# Substitutions in a nanobody designed against an AfsR/SARP family regulator

A leucine at the end of a helix, just where the chain turns into a loop, marks the site studied here. It belongs to an AfsR/SARP family transcriptional regulator from Micromonospora echinofusca, and the binder is a nanobody of 122 residues. All structures and binding effects described here are computed predictions, and none has been measured.

The target sequence, which may represent a single domain, is: MEDRLEAELACGRHREITPELEILTATEPLRERLCHQFMLALYRSGRQVDALRVYRRTREALIDGLGLEPGRSLQELQHRILEHDTKIQVPALVG

The starting nanobody is: QVQLVESGGGLVQPGGSLRLSCAASGFTLSNAGMGWYRQAPGKQRELVARFANGGRTRYADSVKGRFTISGDNAKNTVYLQMNSLKPEDTAVYYCNAVLVDRDGYYSPDQYWGQGTQVTVSS

Predicted starting complex, target first:
Amino acid sequence: MEDRLEAELACGRHREITPELEILTATEPLRERLCHQFMLALYRSGRQVDALRVYRRTREALIDGLGLEPGRSLQELQHRILEHDTKIQVPALVG
Amino acid sequence: QVQLVESGGGLVQPGGSLRLSCAASGFTLSNAGMGWYRQAPGKQRELVARFANGGRTRYADSVKGRFTISGDNAKNTVYLQMNSLKPEDTAVYYCNAVLVDRDGYYSPDQYWGQGTQVTVSS
Repeated sequence: MEDRLEAELACGRHREITPELEILTATEPLRERLCHQFMLALYRSGRQVDALRVYRRTREALIDGLGLEPGRSLQELQHRILEHDTKIQVPALVG
Repeated sequence: QVQLVESGGGLVQPGGSLRLSCAASGFTLSNAGMGWYRQAPGKQRELVARFANGGRTRYADSVKGRFTISGDNAKNTVYLQMNSLKPEDTAVYYCNAVLVDRDGYYSPDQYWGQGTQVTVSS
């Protein structure tokens, strides 16, 4: 499943898989790779604020459920999205 | 193959102390989130103590100030020091690991030891 979603992202099908990823990440909020794929799909669809909200929700779930901050790859994606937001001077976001 | 082996449980009087050990194999502690959970009869398994990312710790409110989680990367072992034990601490204590995969994500799989019994009674 995650390998298929990764292949669809590589083919530029981020808009087509976004509804599926929304359901999967809501059902399994601790599966970081699914959350990473959802954040990337949202970001590529121009929905960077929504991508950052997914990160925040995932972080809260990991802290509450496992007592862990997100892993390195999820944190790196969040930083890249913030850097793009900074470059285009979008109003500052909490988070 | 991932294995977690708990030891150090036993019978202790109220006010006493125990130190639990969790020897890990099949991964290194630096590539995992490690923790201790407990389950009393008829109750749900609950978090006792956990290492957060970057070495920060979390404790259940019921054990704060009495229990300390620690790790020894050289021995690949996590410990739970339990002081001022109460009858309410009676439970099977389980070691838990959540591994980081090679892509830098925590795996959805959790690994559990078989547990060690702690009984606190007069």

Residues are numbered sequentially along each chain, without an antibody numbering scheme. The leucine is the target's Leu66, and the loop after it runs from Gly67 to Gly71, leading to Arg72 and Ser73 in the next helix. The target's Arg31, Glu32, Arg33 and His36 lie alongside. The starting binder meets the beginning of the loop with CDR2 and spreads CDR3 across the site. Each trial is built on, and compared with, the best design so far, called the template.

## Trial 1: p.Val98Ile

Modeling suggests that, upon p.Val98Ile in CDR3, the binder retains its affinity for the target. Isoleucine adds a carbon but meets the same target residues as valine, Leu66 and Leu68, so this hydrophobic patch seems to accept either. The binder's Arg50 loses its hydrogen bond to the target's Leu66 backbone, with no evident net cost. The template is unchanged.

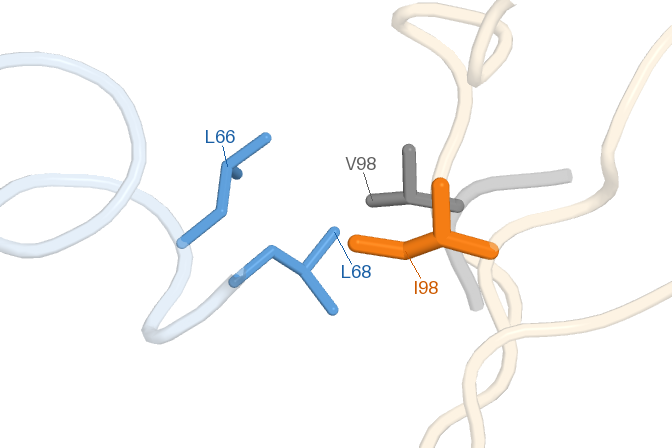
The p.Val98Ile substitution beside target Leu66 and Leu68, with the old side chain in gray, the new one in orange and target residues in blue. Dashes in these pictures mark polar contacts in a single prediction; some don't hold up in repeat predictions, and the text doesn't count them.

## Trial 2: p.Gly104Leu and p.Pro108Tyr

It seems that p.Gly104Leu and p.Pro108Tyr, when placed together in the template's CDR3, are unfavorable to predicted binding. Gly104 only grazes the target's Gly71, Arg72 and Ser73, while Pro108 rests against its Arg31. The variant cannot be placed reliably on the target. Both substitutions add bulk and remove a residue with unusual backbone geometry, so either could disturb the loop. Neither is kept.

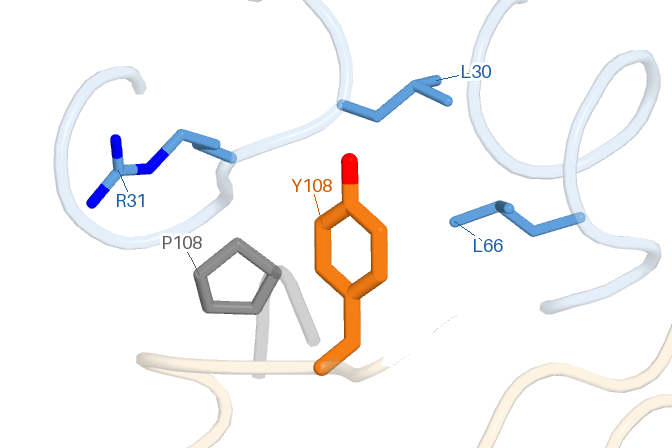
The p.Pro108Tyr substitution with target Leu30, Arg31 and Leu66.

## Trial 3: p.Tyr105Phe

With p.Tyr105Phe in CDR3, the binder's predicted hold on the target is tighter. The ring still lies against the target's Glu32, Arg33, His36 and Ser73, although removing the hydroxyl ends the hydrogen bond to His36. Elsewhere, the binder's Asp103 gains contact and a salt bridge with target Arg33, and its Arg58 gains a hydrogen bond to the backbone of target Ile63. The plain ring may let the binder settle more favorably. This variant becomes the template.

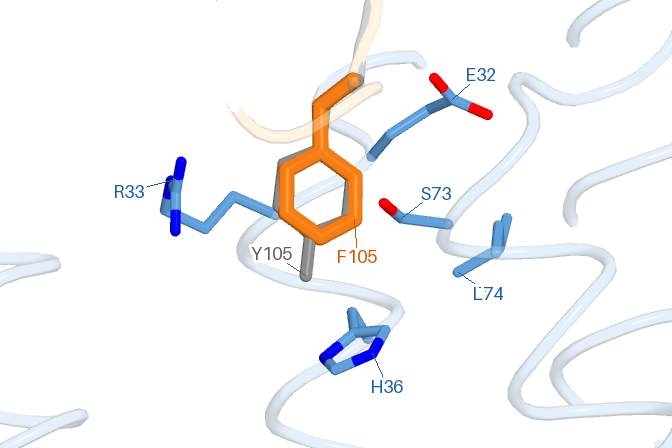
The p.Tyr105Phe substitution among target Glu32, Arg33, His36 and Ser73.

## Trial 4: p.Asp103Tyr and p.Tyr106Met

Assessed with p.Asp103Tyr and p.Tyr106Met in CDR3, the binder is predicted to underperform the template. Tyr103 keeps the backbone hydrogen bond to target Ser73 but loses aspartate's contact and salt bridge with Arg33. Met106 keeps the backbone hydrogen bond to target Glu32 and the contacts with Glu32, Leu68 and Pro70, while trading Gly71 for Leu62. Either the missing charge or the missing ring at 106 could be responsible, and both substitutions are discarded.

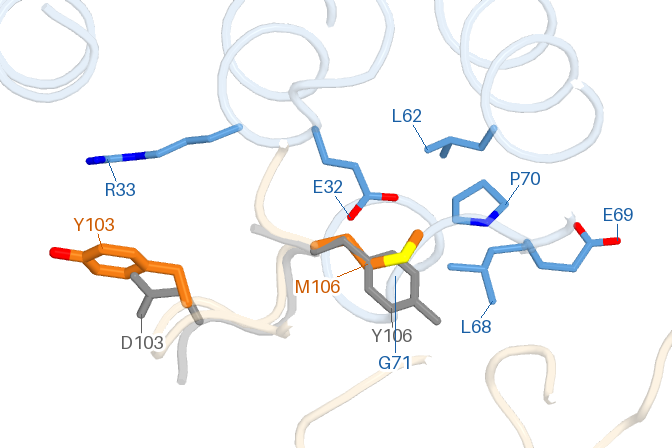
The p.Asp103Tyr and p.Tyr106Met substitutions with target Glu32, Arg33, Leu62, Leu68 and Pro70.

## Trial 5: p.Arg50His

In this model, p.Arg50His in CDR2 appears to leave the binder worse at binding the target. Arginine lies along the target's Leu66, Gly67 and Leu68 and hydrogen-bonds to the Leu66 backbone. With histidine, no dependable arrangement of the complex emerges. A short, largely uncharged ring probably cannot reproduce the reach of arginine. Arg50 stays.

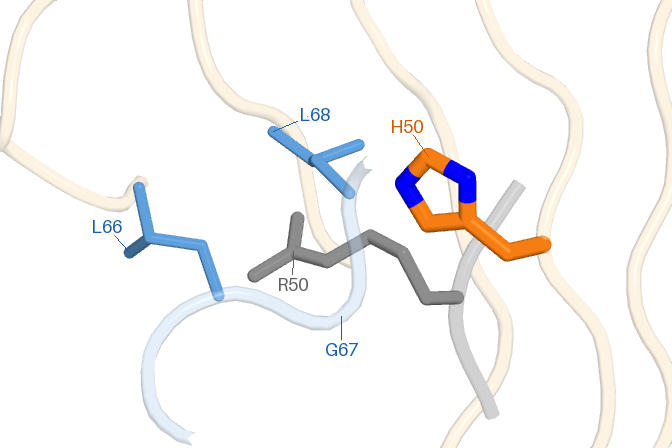
The p.Arg50His substitution next to target Leu66, Gly67 and Leu68.

## Trial 6: p.Gly104Asn

Modeling suggests that, upon p.Gly104Asn in CDR3, the binder loses affinity for the target. In the current template, Gly104 forms backbone-to-backbone hydrogen bonds with the target's Arg72 and Ser73, whereas the asparagine variant has no well-defined binding mode. So close an approach may leave little room for a side chain, or require a conformation easiest for glycine. The template stands.

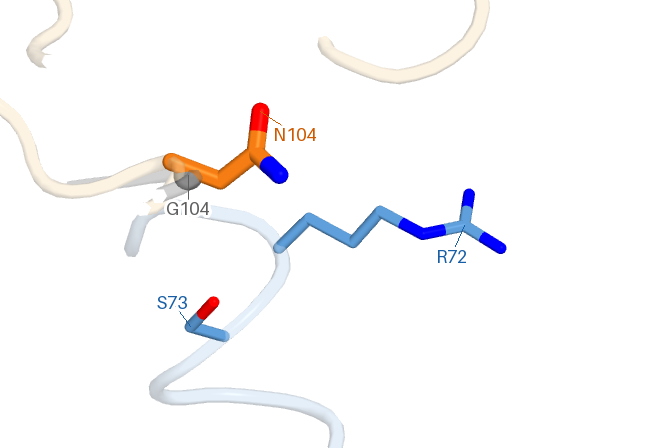
The p.Gly104Asn substitution with target Arg72 and Ser73.

## Trial 7: p.Arg58Leu

Placed in the template's CDR2, p.Arg58Leu seems unfavorable to predicted binding. Arginine touches the target's Ile63 and Gly67 and hydrogen-bonds to the Ile63 backbone. The leucine variant's position on the target is uncertain. A shorter, branched side chain may cover this edge of the site poorly, and the substitution is dropped.

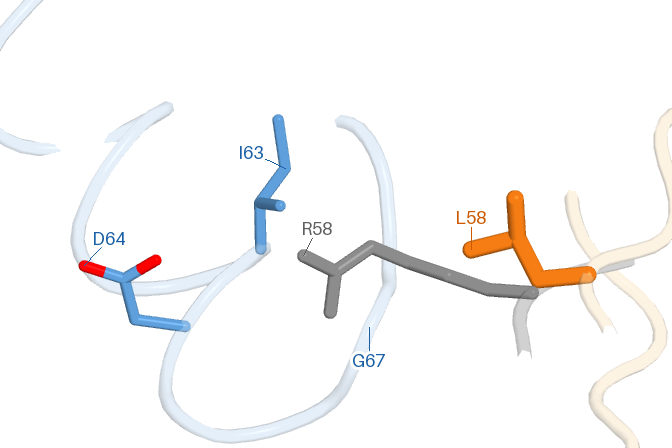
The p.Arg58Leu substitution near target Ile63, Asp64 and Gly67.

## Trial 8: p.Ala52Gln

With p.Ala52Gln in CDR2, the binder's predicted hold on the target is much tighter. Alanine hardly reaches the target's Leu68, but glutamine extends along Leu68 and Glu69 and hydrogen-bonds to the Glu69 backbone. The binder's Arg58 also exchanges its bond to target Ile63 for a salt bridge with Glu69. Glutamine plausibly fills an unused space while offering an amide to the loop's exposed backbone. The variant becomes the template.

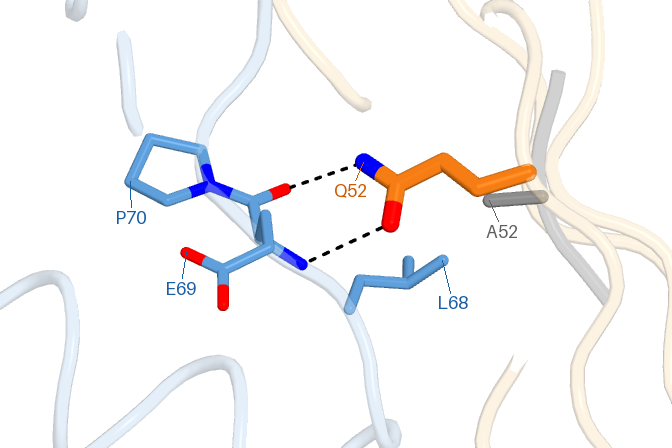
The p.Ala52Gln substitution along target Leu68, Glu69 and Pro70.

## Trial 9: p.Arg58Ile and p.Tyr106Glu

Assessed with p.Arg58Ile in CDR2 and p.Tyr106Glu in CDR3, the binder is predicted to fall far short of the template. Arg58 supplies the salt bridge to target Glu69, and Tyr106 covers the target's Glu32, Leu68, Pro70 and Gly71. The variant yields no trustworthy complex. Isoleucine cannot form that bridge, and glutamate would bring a negative charge to a partly nonpolar patch beside Glu32. The two effects cannot be separated, and neither substitution is retained.

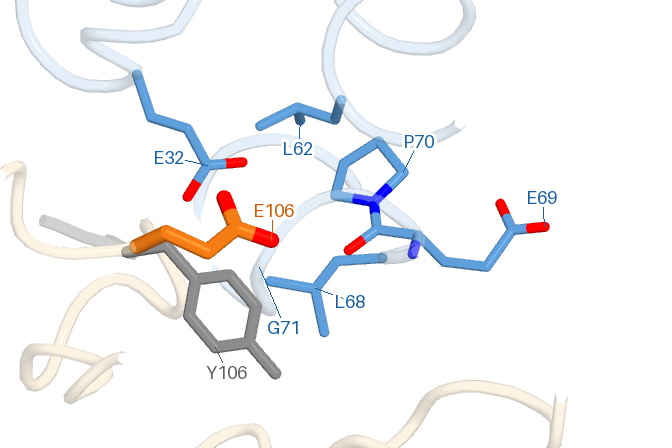
The p.Tyr106Glu substitution, with the variant laid onto the earlier design's pose, near target Glu32, Leu68, Pro70 and Gly71.

## Trial 10: p.Arg50Tyr and p.Asp103Asn

In this model, p.Arg50Tyr in CDR2 together with p.Asp103Asn in CDR3 appears to leave the binder much worse at binding the target. In the template, Arg50 bonds to the backbone of target Leu66 and Asp103 pairs with target Arg33. The variant finds no convincing placement. Tyrosine lacks arginine's flexible, charged arm and asparagine lacks aspartate's charge, so both ends of the interface may suffer. The template is kept.

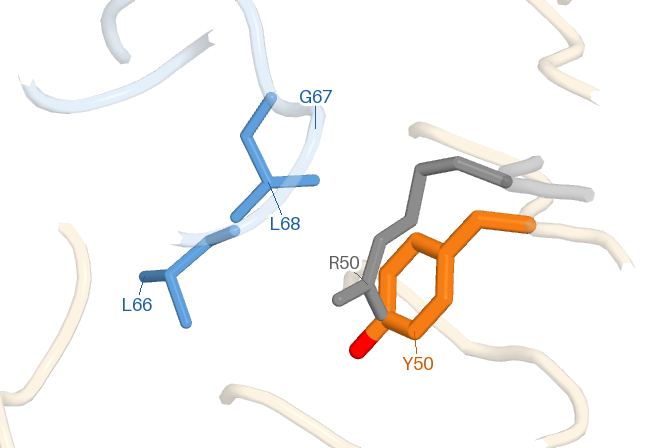
The p.Arg50Tyr substitution beside target Leu66, Gly67 and Leu68.

## Trial 11: p.Gly104Pro

Modeling suggests that, upon p.Gly104Pro in CDR3, the binder loses a great deal of affinity for the target. Glycine's backbone pairs with the target's Arg72 and Ser73, but with proline the complex is left unresolved. Proline has no amide hydrogen to donate and restricts the backbone, which probably conflicts with this close pairing. Gly104 remains.

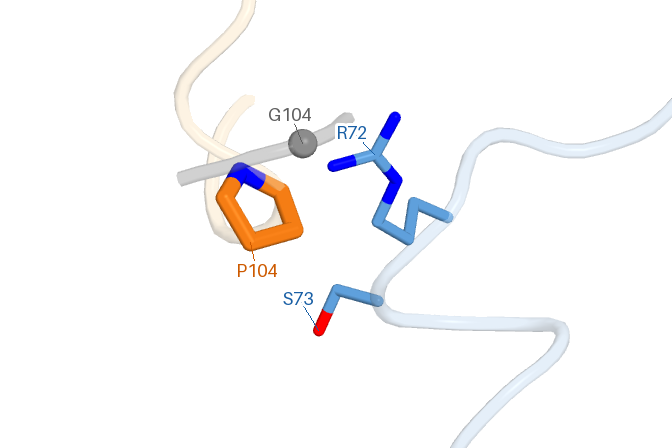
The p.Gly104Pro substitution with target Arg72 and Ser73.

## Trial 12: p.Phe105Tyr

It seems that p.Phe105Tyr, which restores the starting CDR3 residue, is strongly unfavorable to predicted binding. The ring keeps its contacts with the target's Glu32, Arg33, His36 and Ser73, but the hydroxyl does not recover its bond to His36. A salt bridge that the template makes between its Asp101 and target Arg33 is also lost. As in trial 3, the hydroxyl may interfere with the seating of CDR3 around Arg33. Phe105 is retained.

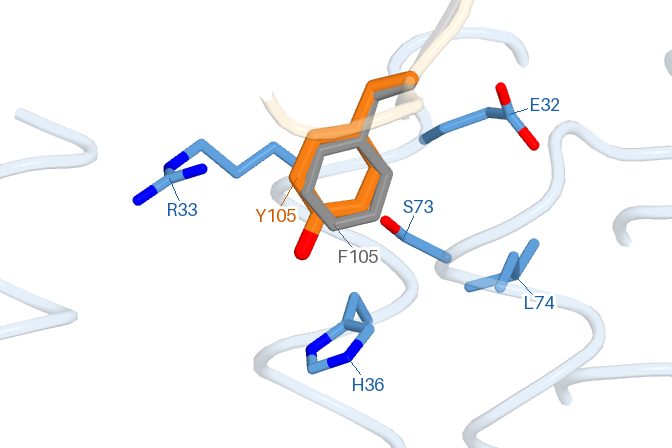
The p.Phe105Tyr substitution among target Glu32, Arg33, His36 and Ser73.

## Trial 13: p.Arg58Tyr and p.Val98Ile

With p.Arg58Tyr in CDR2 and p.Val98Ile in CDR3, the binder's predicted hold on the target is tighter. Tyr58 stays against target Gly67 but gives up the Ile63 contact and the Glu69 salt bridge. Ile98 meets target Leu66 and Leu68 as valine does, and the binder's Gln110 loses touch with Leu66.

These contacts do not explain the gain. A flat ring may suit the exposed glycine better than leucine or isoleucine does, but tyrosine is not tested alone, and the neutral result for p.Val98Ile comes from an earlier template. Both substitutions are carried forward.

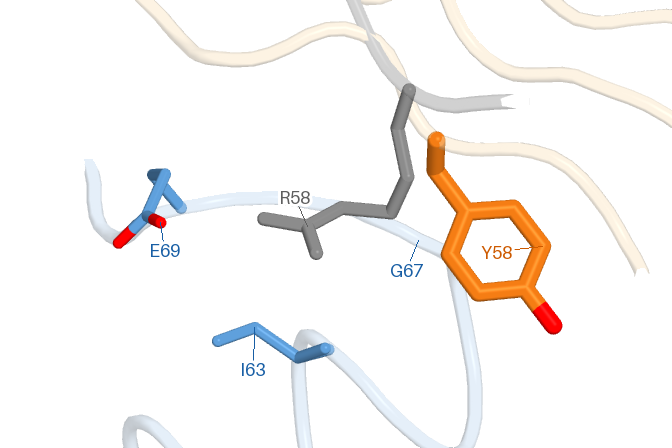
The p.Arg58Tyr substitution with target Ile63, Gly67 and Glu69.

## Trial 14: p.Arg56Tyr and p.Gly104Leu

Assessed with p.Arg56Tyr in CDR2 and p.Gly104Leu in CDR3, the binder is predicted to underperform the template by a wide margin. Arg56 only brushes target Glu69, and tyrosine makes no lasting contact. Leu104 preserves the backbone bonds to target Arg72 and Ser73 and adds contact with Arg72, yet the binder's Asp101 loses its salt bridge to target Arg33. Strain in CDR3 would fit the other results at 104, although position 56 may contribute. Both are rejected.

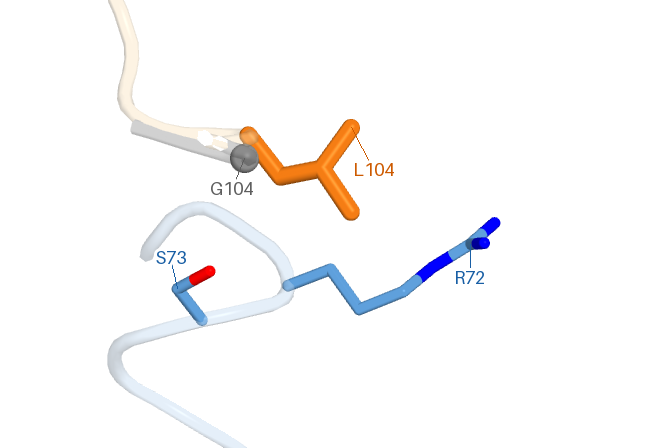
The p.Gly104Leu substitution against target Arg72 and Ser73.

## Trial 15: p.Asn53Glu

In this model, p.Asn53Glu in CDR2 appears to leave the binder no better or worse at binding the target. Neither side chain engages the target steadily, which probably explains why the added charge is tolerated. The binder's Arg56 gains a hydrogen bond to the backbone of target Gly67, without apparent benefit. The template is unchanged.

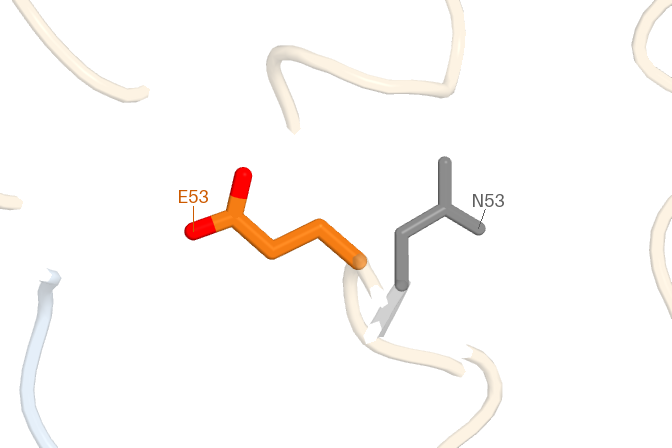
The p.Asn53Glu substitution, with no target residue close enough to be drawn.

## Trial 16: p.Arg102Pro

Modeling suggests that, upon p.Arg102Pro in CDR3, the binder retains its affinity for the target. Both residues make only glancing contact with target Arg72. Unlike position 104, this part of the loop evidently accommodates proline, perhaps because it contributes so little to the interface. The template keeps Arg102.

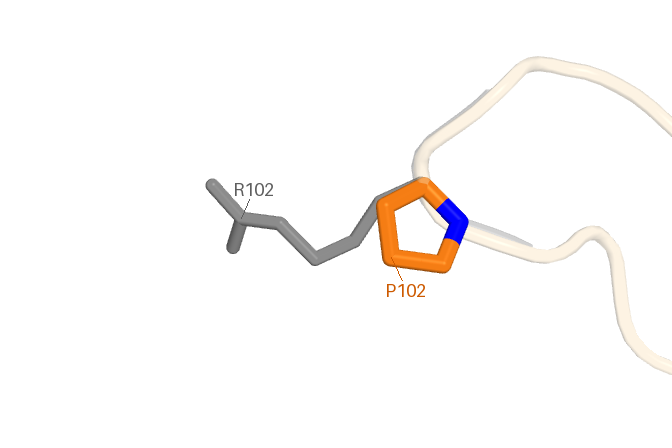
The p.Arg102Pro substitution, with no target residue near enough to be shown.

## Trial 17: p.Tyr106Phe

Placed in the template's CDR3, p.Tyr106Phe seems inconsequential for predicted binding. Phenylalanine preserves the backbone hydrogen bond to target Glu32 and the contacts with Glu32, Leu68, Pro70 and Gly71. The ring and backbone appear to do the work here, and the hydroxyl matters little, in contrast to position 105. Tyr106 stays.

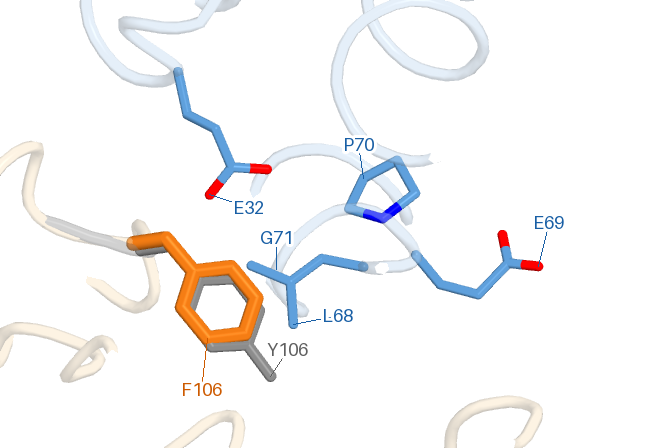
The p.Tyr106Phe substitution with target Glu32, Leu68, Pro70 and Gly71.

## The resulting design

The best design overall is the template from trial 13, carrying p.Ala52Gln, p.Arg58Tyr, p.Val98Ile and p.Tyr105Phe. It is predicted to bind far better than the starting nanobody, and its interface is modeled with confidence.

Its sequence is: QVQLVESGGGLVQPGGSLRLSCAASGFTLSNAGMGWYRQAPGKQRELVARFQNGGRTYYADSVKGRFTISGDNAKNTVYLQMNSLKPEDTAVYYCNAILVDRDGFYSPDQYWGQGTQVTVSS

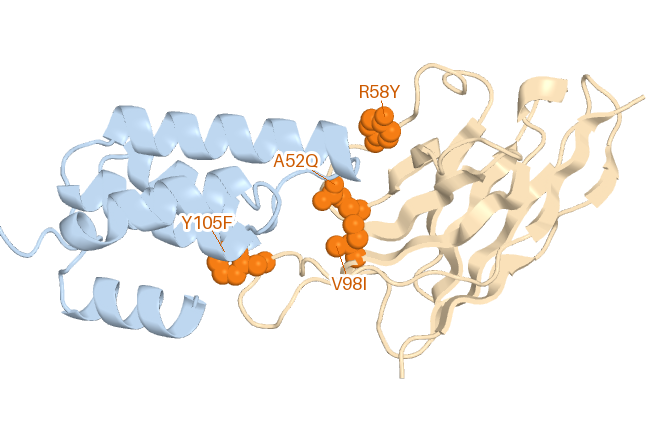
The whole final complex, with the target in pale blue, the binder in pale orange and the side chains that differ from the start as orange spheres.

## What this target wants from a binder

Along the target's Leu66 to Glu69, the predictions favor a combination of nonpolar cover and hydrogen bonds to the backbone. The binder's Arg50 and Gln52 supply those bonds, while framework Leu47 and Ile98 shelter Leu66. Valine performs comparably at 98 in the one direct comparison. Position 58, over target Gly67, does best as tyrosine when accompanied by Ile98, and arginine also serves.

Around the target's Glu32, Arg33 and Ser73, the predictions favor phenylalanine at binder position 105, either phenylalanine or tyrosine at 106, and glycine at 104. Aspartates at 101 and 103 complement Arg33, although neither is tested in isolation. Binder positions 53 and 102 tolerate the substitutions tried but gain nothing from them.

The predictions argue against a hydroxyl on the ring at 105, any tested replacement of Gly104, histidine at 50 and leucine at 58. Tyrosine at 50 or 56, isoleucine at 58, an uncharged residue at 103, a nonaromatic residue at 106 and tyrosine at 108 also warrant caution, though each is seen only within a disfavored pair.